Researcher: The target is a LysR family transcriptional regulator from Pseudomonadota, possibly just one domain of it.

Target sequence: MLDLRRLRYFVALADELHFGRAAQRLHVAQPPLTRQIGLLEAELEFPLFQRTSRTVQLTTAGRRFLPFARAIVDDCVRAEDYARKLARGTAGS

Starting nanobody, numbered sequentially like the target: QVQLVESGGGLVQVGGSLRLSCVVSGSVRKLAILGWYRQAPGKRREMVADIFLFGDTEYAGSVKGRFTISRDNAKKTSYLQMNNVKPEDTGVYYCRLDTKGEYWGQGTQVTVSS

The predicted pose of the binder on its target:
């Protein structure tokens, strides 16, 4: 089953196309980010990014997978927001 | 049930070359990240190199340009080619597999002599 943390890291890196900026946005160090992307690619059995010494780009498969990853992450955020509303609603707000 | 076996360690002169091998055996579906780490006496184990399933590599700054990691997925093997070795490269070299868990070999000694 896909790991939500790895999907969040994938989406952040896809938005930034830069490991340092994505790591900063996620509030993590760069080595954990790189590791989680590598583990996700191994699980999916295709690369999501291609890199040179200075550039990061999505692969074709990465571009095609991104909408699914983004939808899952967005749905999780919406579910969490709704759950907080339910908890506050029952507390008498 | 997952075993990592290093070979190729030994004595090498300063400026020389050595090639380490690590064979992965047992029930493992994906060799996601293969790596080499090293530990000198009294020091922490440090990363030397990692190679990802699709070929991306990362190196410690102290070995970049001198060491090359590679992998042969058909043989479930990683290699560390050590060139232009220095006294500070002396230590026990451990193979690492990072996948659904973390697995380590027992290590192979590399000693760089003058």
């Amino acid at each position: 089953m896909l790991d939500l943390r790895r999907l969040r890291y994938f989406v952040a890196l896809a938005d930034e196309l830069h490991f340092g900026r994505a790591a900063q946005r996620l509030h993590v160090a760069q080595p954990p980010l790189t590791r989680q992307i590598g583990l996700l690619e191994a699980e999916l059995e295709f690369p999501l990014f291609q890199r040179t010494s200075r550039t990061v780009q999505l692969t074709t498969a990465g571009r095609r997978f991104l909408p699914f990853a983004r939808a899952i992450v967005d749905d999780c955020v919406r579910a969490e927001d709704y759950a907080r509303k339910l908890a506050r609603g029952t507390a008498g707000s | 049930q997952v075993q990592l076996v290093e070979s190729g360690g030994g004595l090498v002169q300063v400026g020389g070359s050595l090639r380490l091998s690590c064979v992965v055996s047992g029930s493992v579906r994906k060799l996601a990240i293969l790596g080499w780490y090293r530990q000198a006496p009294g020091k922490r184990r440090e990363m030397v190199a990692d190679i990802f399933l699709f070929g991306d590599t990362e190196y410690a700054g102290s070995v970049k340009g001198r060491f090359t990691i590679s992998r042969d997925n058909a043989k479930k093997t990683s290699y560390l080619q050590m060139n232009n070795v220095k006294p500070e490269d002396t230590g026990v070299y451990y193979c690492r597999l990072d996948t659904k868990g973390e697995y380590w070999g027992q290590g192979t000694q590399v000693t760089v002599s003058s």

Modeller: Every structure here, and every gain, loss or lack of change in binding, is a computational estimate rather than a measurement.

Researcher: The first round changes Leu53 to Glu and Asp56 to Glu in the nanobody's CDR2. What happens?

Modeller: Predicted binding is sharply reduced. Leu53 rests against the target's Ala42, and Asp56 grazes its Arg51. The variant has no reliable placement, so its contacts are unknown. A charge may be a poor partner for alanine's methyl group, but the two mutations can't be separated.

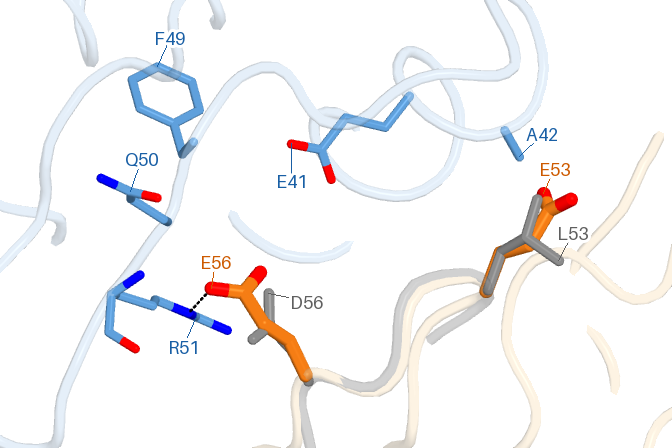
Leu53 to Glu and Asp56 to Glu near the target's Glu41, Ala42 and Arg51, with old side chains gray, new ones orange and target residues blue. Each close-up shows one of several predicted models, with close polar atoms joined by dashes; some don't hold up in repeat predictions, and the text doesn't count them.

Researcher: What about Lys30 to Asn in CDR1, with Leu53 to Met?

Modeller: The calculation favors the pair, and this becomes the parent sequence. Lys30 gives up a salt bridge to the target's Glu45, and Asn30 only brushes Ala42 and Glu43. Methionine, nonpolar like leucine but more flexible, keeps the contact with Ala42. These contacts don't explain the gain.

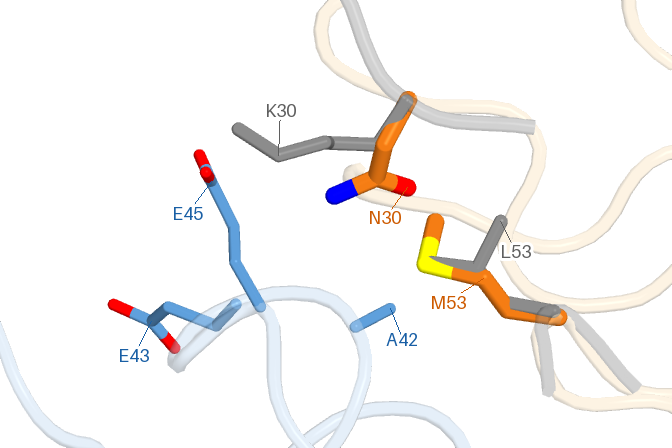
Lys30 to Asn and Leu53 to Met beside the target's Ala42, Glu43 and Glu45.

Researcher: On that parent, how do Ile33 to Leu, Asp56 to Ser, Glu58 to Ser and Arg96 to Ile fare?

Modeller: They are strongly disfavored by the calculation, with no dependable pose. In the parent, Ile33 lies against the target's Arg35 and Leu39, Asp56 forms a salt bridge with Arg51, and Glu58 hydrogen-bonds to Thr34. Removing the binder's Arg96 might ease repulsion from Arg35, but any benefit is hidden among the other changes.

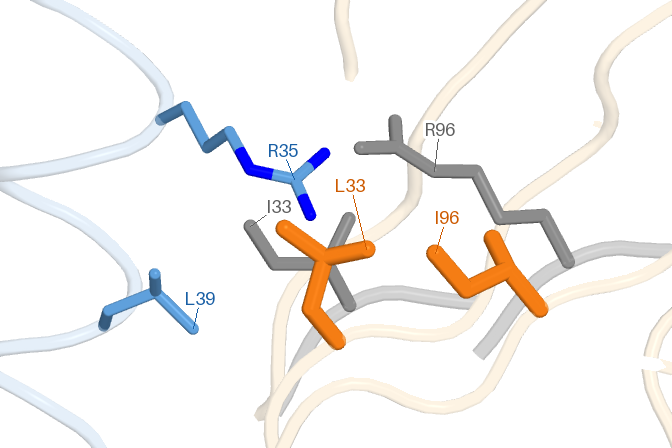
Ile33 to Leu and Arg96 to Ile, with the target's Arg35 and Leu39.

Researcher: And Ala32 to Asp alone, in CDR1?

Modeller: Predicted binding is greatly reduced, and the complex can't be modelled with confidence. Ala32 sits at the edge of contact with the target's Leu39 and Ala42. Aspartate would probably have to shed water against those nonpolar side chains, with no opposite charge to compensate.

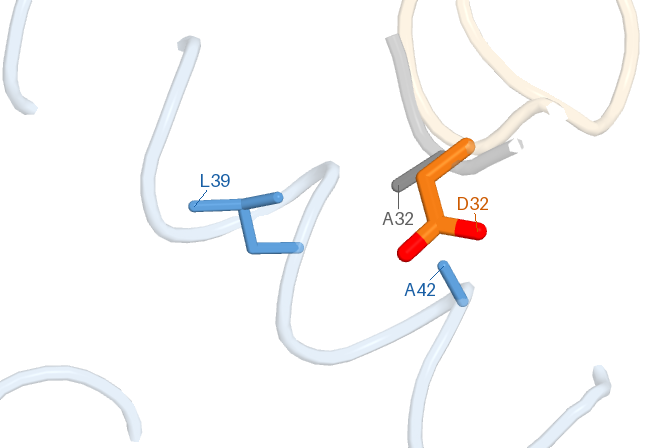
Ala32 to Asp next to the target's Leu39 and Ala42.

Researcher: Suppose we make Ala32 to Pro, Phe52 to Tyr, Glu58 to Asn and Lys100 to Asp.

Modeller: Predicted binding is improved, giving a new parent sequence. Pro32 settles onto the target's Leu39 and Ala42, which suits its nonpolar ring. Tyr52 keeps phenylalanine's contacts with Thr34 and Gly38 and also reaches Arg35. Asn58 loses the hydrogen bond to Thr34. In CDR3, where Lys100 had no lasting partner, Asp100 forms a salt bridge with the target's Arg6.

CDR1 gains polar contacts too. The binder's Arg29 now pairs with Glu45 and hydrogen-bonds to the backbone of Glu43, while Asn30 bonds to the backbone of Ala42. The credit belongs to the four mutations as a set.

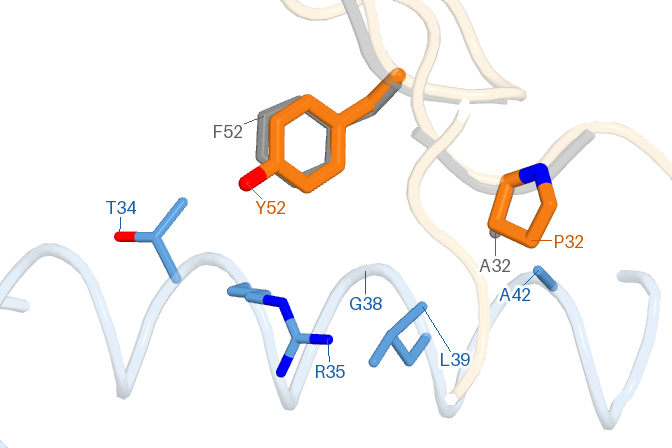
Phe52 to Tyr and Ala32 to Pro along the target's Thr34, Arg35, Gly38, Leu39 and Ala42.

Researcher: What comes of Arg29 to Leu, Ile33 to Phe, Phe54 to Met and Asp56 to Leu?

Modeller: The calculation heavily disfavors them and finds no trustworthy arrangement. Leucines can't make the salt bridges that Arg29 and Asp56 form with the target's Glu45 and Arg51. Phe33 may crowd Arg35 and Leu39, and Met54 lacks the ring that covers Glu41, Glu45, Phe46 and Pro47. Any of these could contribute.

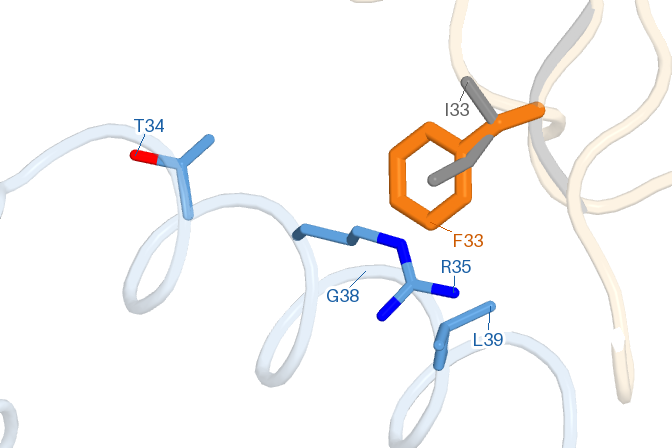
Ile33 to Phe, with the variant laid onto the parent's pose, near the target's Thr34, Arg35, Gly38 and Leu39.

Researcher: In CDR3, how about Asp98 to Leu and Asp100 to Met?

Modeller: Predicted binding is reduced by a wide margin. Leu98 still leans on the target's Arg35 and Met100 skims Arg6, but both salt bridges are gone, as is a hydrogen bond from the binder's Thr99 backbone to Arg35. Nonpolar contact seems a poor substitute for charge pairing with these arginines.

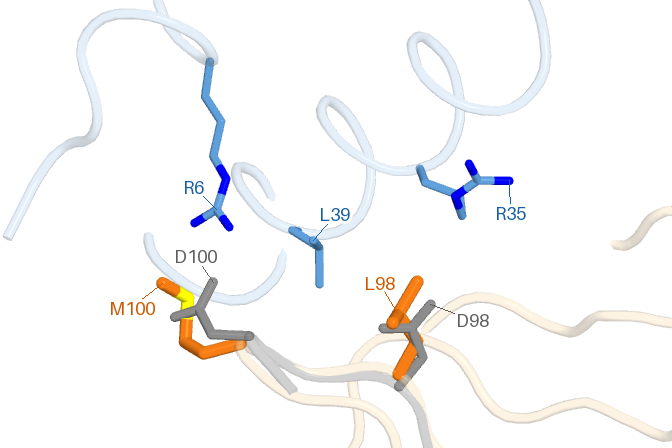
Asp98 to Leu and Asp100 to Met, with the target's Arg6, Arg35 and Leu39.

Researcher: What does Asp100 to Trp do by itself?

Modeller: It is strongly disfavored by the calculation. The salt bridge to the target's Arg6 disappears, and the indole lies against Ala42 and Glu43 instead. The binder's Thr99 again loses its bond to Arg35. The new surface contact apparently can't repay the lost charge and the disturbance to the loop.

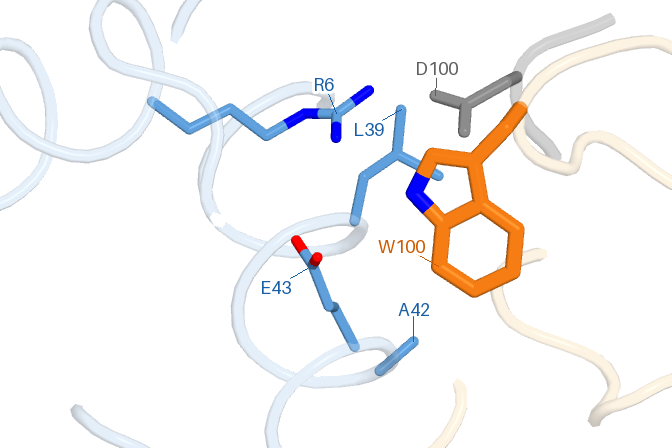
Asp100 to Trp among the target's Arg6, Leu39, Ala42 and Glu43.

Researcher: Take Tyr52 to Phe, Phe54 to Tyr, Thr99 to Ser and Asp100 to Lys.

Modeller: Predicted binding is much reduced, and no convincing pose emerges. Lys100 restores a positive charge where aspartate paired with the target's Arg6. Phe52 drops a hydroxyl, Tyr54 adds one at the patch around Phe46, and Ser99 trims a residue that binds through its backbone. The starting design has both Phe52 and Lys100 and still docks, so they are unlikely to be the whole explanation.

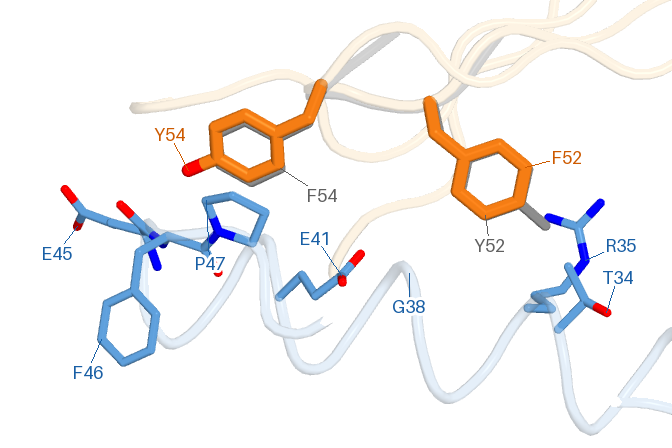
Phe54 to Tyr and Tyr52 to Phe, with the target's Thr34, Arg35, Gly38, Glu41, Phe46 and Pro47.

Researcher: And Tyr52 to His, Asp56 to Asn, Asp98 to Asn and Thr99 to Phe?

Modeller: This set is heavily disfavored by the calculation, leaving the binding mode uncertain. Asparagine keeps aspartate's shape without its charge, so it can't sustain the salt bridges to the target's Arg51 and Arg35. His52 also offers a smaller ring to the target's helix, and Phe99 adds bulk near Arg35. Their shares are unknown.

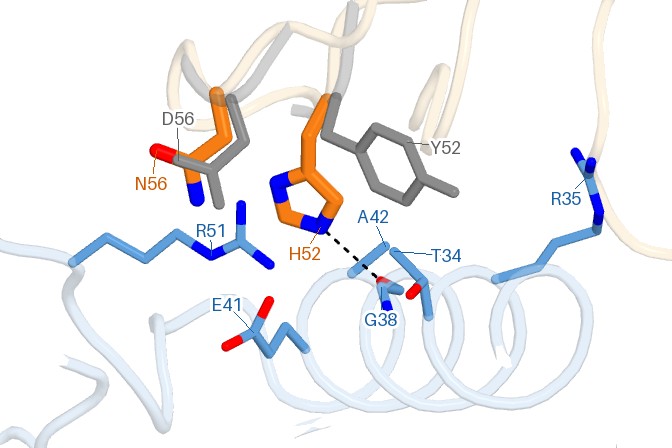
Tyr52 to His and Asp56 to Asn near the target's Thr34, Arg35, Gly38 and Arg51.

Researcher: How does the single mutation Phe54 to His fare?

Modeller: Predicted binding is steeply reduced, with no reliable pose. Phe54 fits against the target's Glu41, Glu45, Phe46 and Pro47. Despite the glutamates, this patch probably prefers a broad nonpolar ring, which can meet their carbon atoms as well as the phenylalanine and proline. Histidine is smaller and more polar.

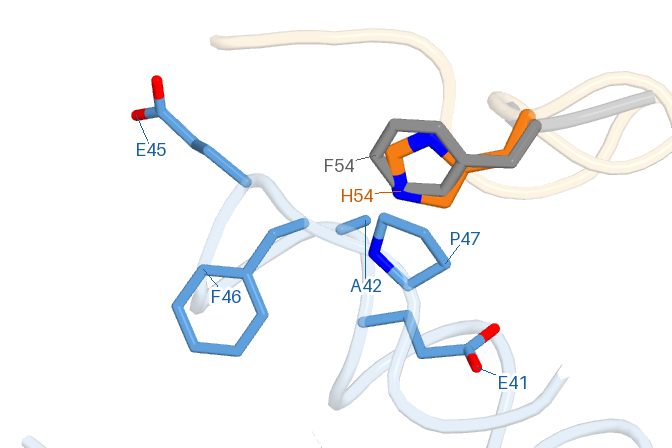
Phe54 to His beside the target's Glu41, Glu45, Phe46 and Pro47.

Researcher: What about Asp100 to Tyr?

Modeller: The calculation disfavors it markedly. Tyr100 stays against the target's Arg6, but the salt bridge goes, along with the bond from the binder's Thr99 to Arg35. Aromatic rings often pair well with arginine, yet here a small acid appears to serve better.

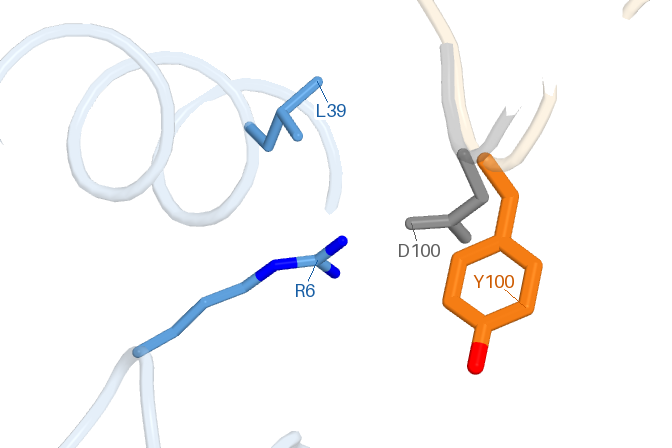
Asp100 to Tyr, with the target's Arg6 and Leu39.

Researcher: In CDR1, what follows from Arg29 to Ser and Asn30 to Asp?

Modeller: Predicted binding is greatly reduced. Ser29 keeps none of arginine's contacts with the target's Glu43 and Glu45. Asp30 only brushes Ala42 and Glu43, lacking the amide that can donate a hydrogen bond to the Ala42 backbone. Together they make the loop more negative beside an acidic patch, a plausible cause.

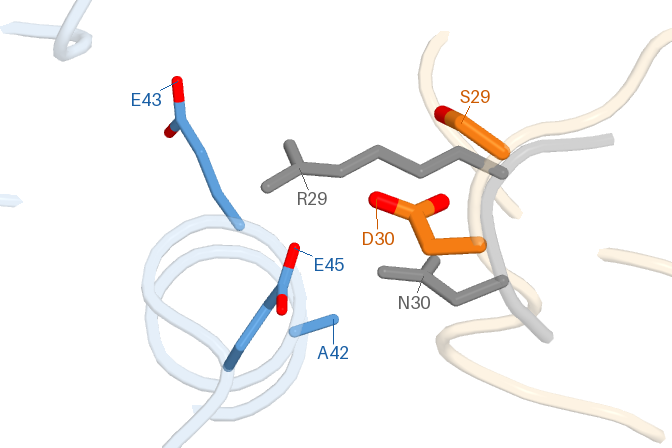
Asn30 to Asp and Arg29 to Ser facing the target's Ala42, Glu43 and Glu45.

Researcher: Consider Tyr52 to Phe, Asp56 to Ser, Asn58 to Asp and Asp100 to Glu.

Modeller: Predicted binding is reduced, though less drastically. Glu100 preserves the salt bridge with the target's Arg6. Phe52 holds Thr34 and Gly38 but loses Arg35, and Ser56 trades the salt bridge with Arg51 for a faint touch. Asp58, where asparagine had no steady partner, just reaches Thr34. The lost arginine contacts may account for the decline.

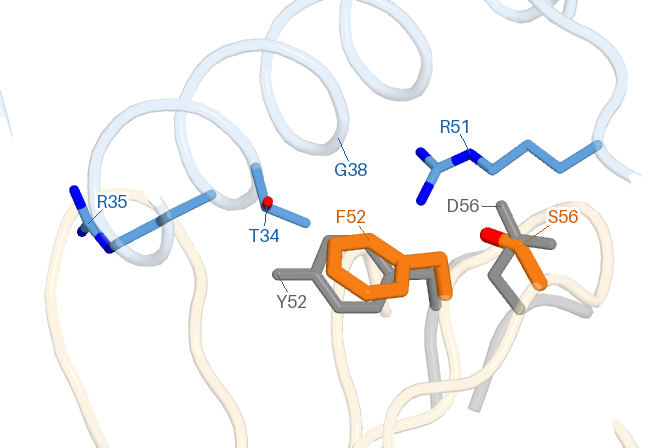
Tyr52 to Phe and Asp56 to Ser, with the target's Thr34, Arg35, Gly38 and Arg51.

Researcher: And Tyr52 to Trp on its own?

Modeller: Tryptophan is strongly disfavored by the calculation. It still covers the target's Thr34 and Gly38, but loses Arg35, as does the backbone of the binder's Thr99. Glycine leaves a shallow space on the helix that may fit a single ring better than a fused pair.

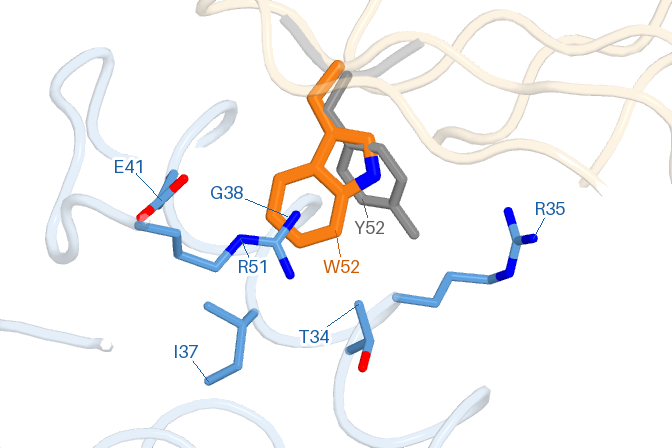
Tyr52 to Trp near the target's Thr34, Arg35, Ile37, Gly38 and Glu41.

Researcher: What happens with Arg29 to Lys, Asn30 to Lys, Tyr52 to Phe and Asp100 to Ser?

Modeller: Predicted binding is reduced, by a moderate amount. Lys29 makes no lasting contact, but Lys30 takes over the salt bridge with the target's Glu45 and bonds to the backbones of Ala42 and Glu43. Phe52 again loses Arg35, and Ser100 lets go of Arg6. The drop is milder than with tryptophan or tyrosine at 100, hinting that bulk there adds to the cost, although the other mutations blur the comparison.

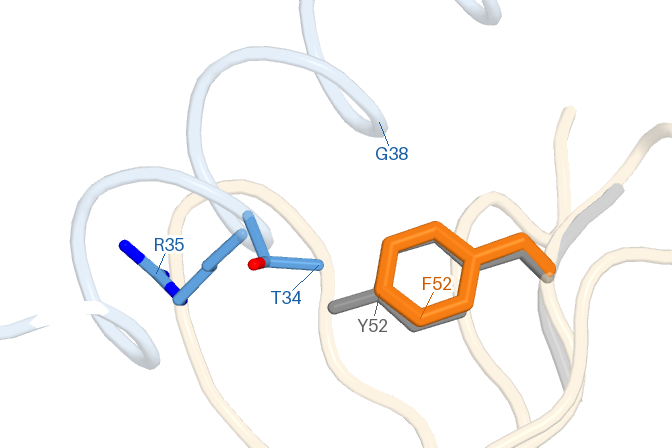
Tyr52 to Phe against the target's Thr34, Arg35 and Gly38.

Researcher: How about Pro32 to Val, Met53 to Trp, Phe54 to Ile and Asp100 to Trp?

Modeller: The calculation disfavors them severely and can't settle on a pose. Trp100 is already costly alone. The others reshape the binder's fit: Pro32 on the target's Leu39 and Ala42, Met53 on Ala42, and Phe54 around Phe46. Their individual effects can't be read from this.

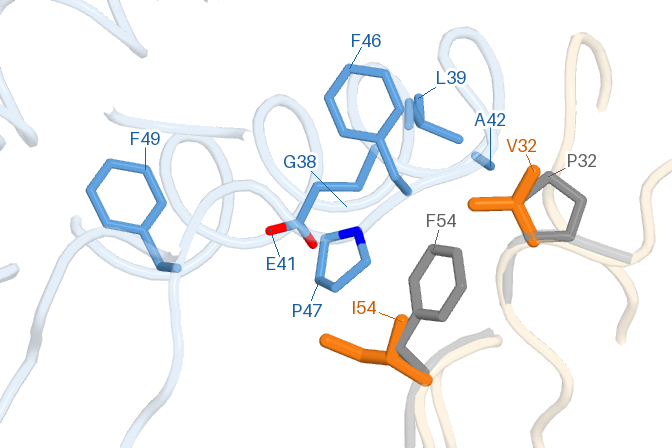
Phe54 to Ile and Pro32 to Val, with the variant laid onto the parent's pose, near the target's Leu39, Glu41, Ala42, Phe46 and Pro47.

Researcher: And Tyr52 to Asn with Thr99 to Phe?

Modeller: Predicted binding is far reduced, again without a credible placement. Asparagine removes the ring that spans the target's Thr34, Arg35 and Gly38, while Phe99 could displace the binder backbone that bonds to Arg35. Either might be responsible.

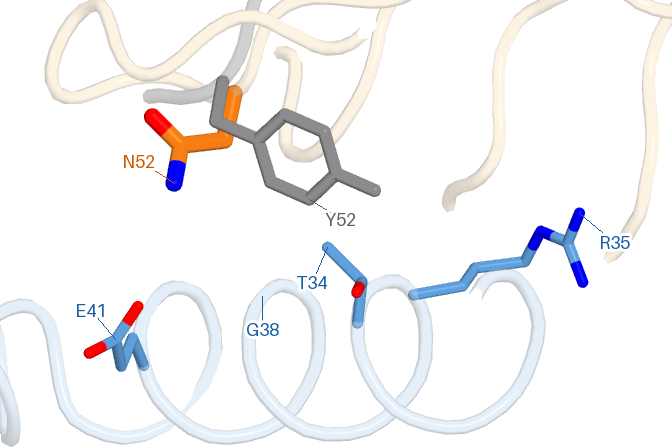
Tyr52 to Asn, with the target's Thr34, Arg35, Gly38 and Glu41.

Researcher: What does Gly101 to Pro do in CDR3?

Modeller: Predicted binding is improved, and the mutation is kept. Neither glycine nor proline holds any contact with the target, so the effect looks indirect. The binder's Asp100 now pairs with Arg35 as well as Arg6, while Asp98 keeps its salt bridge to Arg35 but no longer packs against it. Proline restricts the backbone and may hold the loop in a shape that presents these acids well. Thr99 loses its hydrogen bond here too, so that loss alone is unlikely to explain the earlier declines.

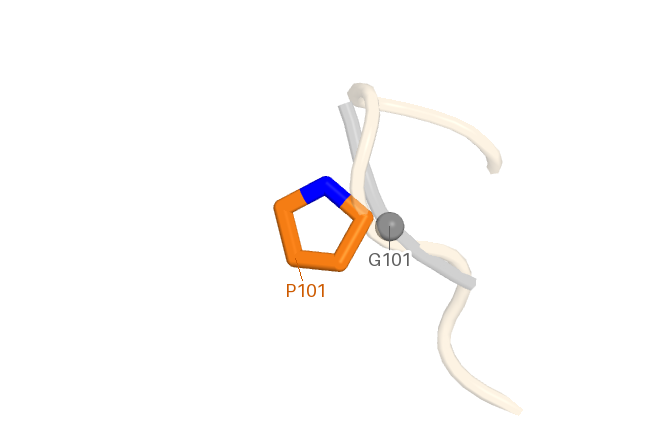
Gly101 to Pro, with no target residue close enough to be drawn.

Researcher: Which design comes out best overall?

Modeller: The one with Pro101, which also carries Asn30, Pro32, Tyr52, Met53, Asn58 and Asp100. Its predicted binding is greatly improved over the start, and its interface is modelled with confidence.

Its sequence is: QVQLVESGGGLVQVGGSLRLSCVVSGSVRNLPILGWYRQAPGKRREMVADIYMFGDTNYAGSVKGRFTISRDNAKKTSYLQMNNVKPEDTGVYYCRLDTDPEYWGQGTQVTVSS

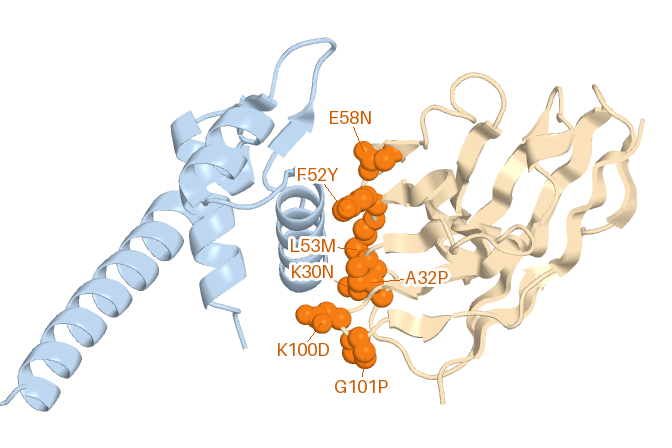
The whole final complex, with the target pale blue, the binder pale orange and side chains that differ from the start as orange spheres.

Researcher: So what does this target want from a binder?

Modeller: The predictions favor a close, mostly nonpolar fit along the target's helix from Thr34 to Glu43. The binder's Pro32, Ile33 and Met53 cover Leu39 and Ala42, Tyr52 lies over Thr34, Arg35 and Gly38, and Phe54 meets the patch around Phe46 and Pro47.

Around that core, they favor matched polar groups: Arg29 toward the target's Glu45, Asn30 toward the Ala42 backbone, and aspartates at 98 and 100 toward Arg35 and Arg6, supported by proline at 101. Asp56 pairs with Arg51 in earlier parents but is not among the final contacts, and the binder's Arg96 remains near the like-charged Arg35, never tested alone.

The clearest things to avoid, each disfavored by the calculation as a single mutation, are aspartate at 32, tryptophan at 52, histidine at 54, and tryptophan or tyrosine at 100. Combined mutations also argue against making CDR1 more acidic or stripping the acids from CDR3.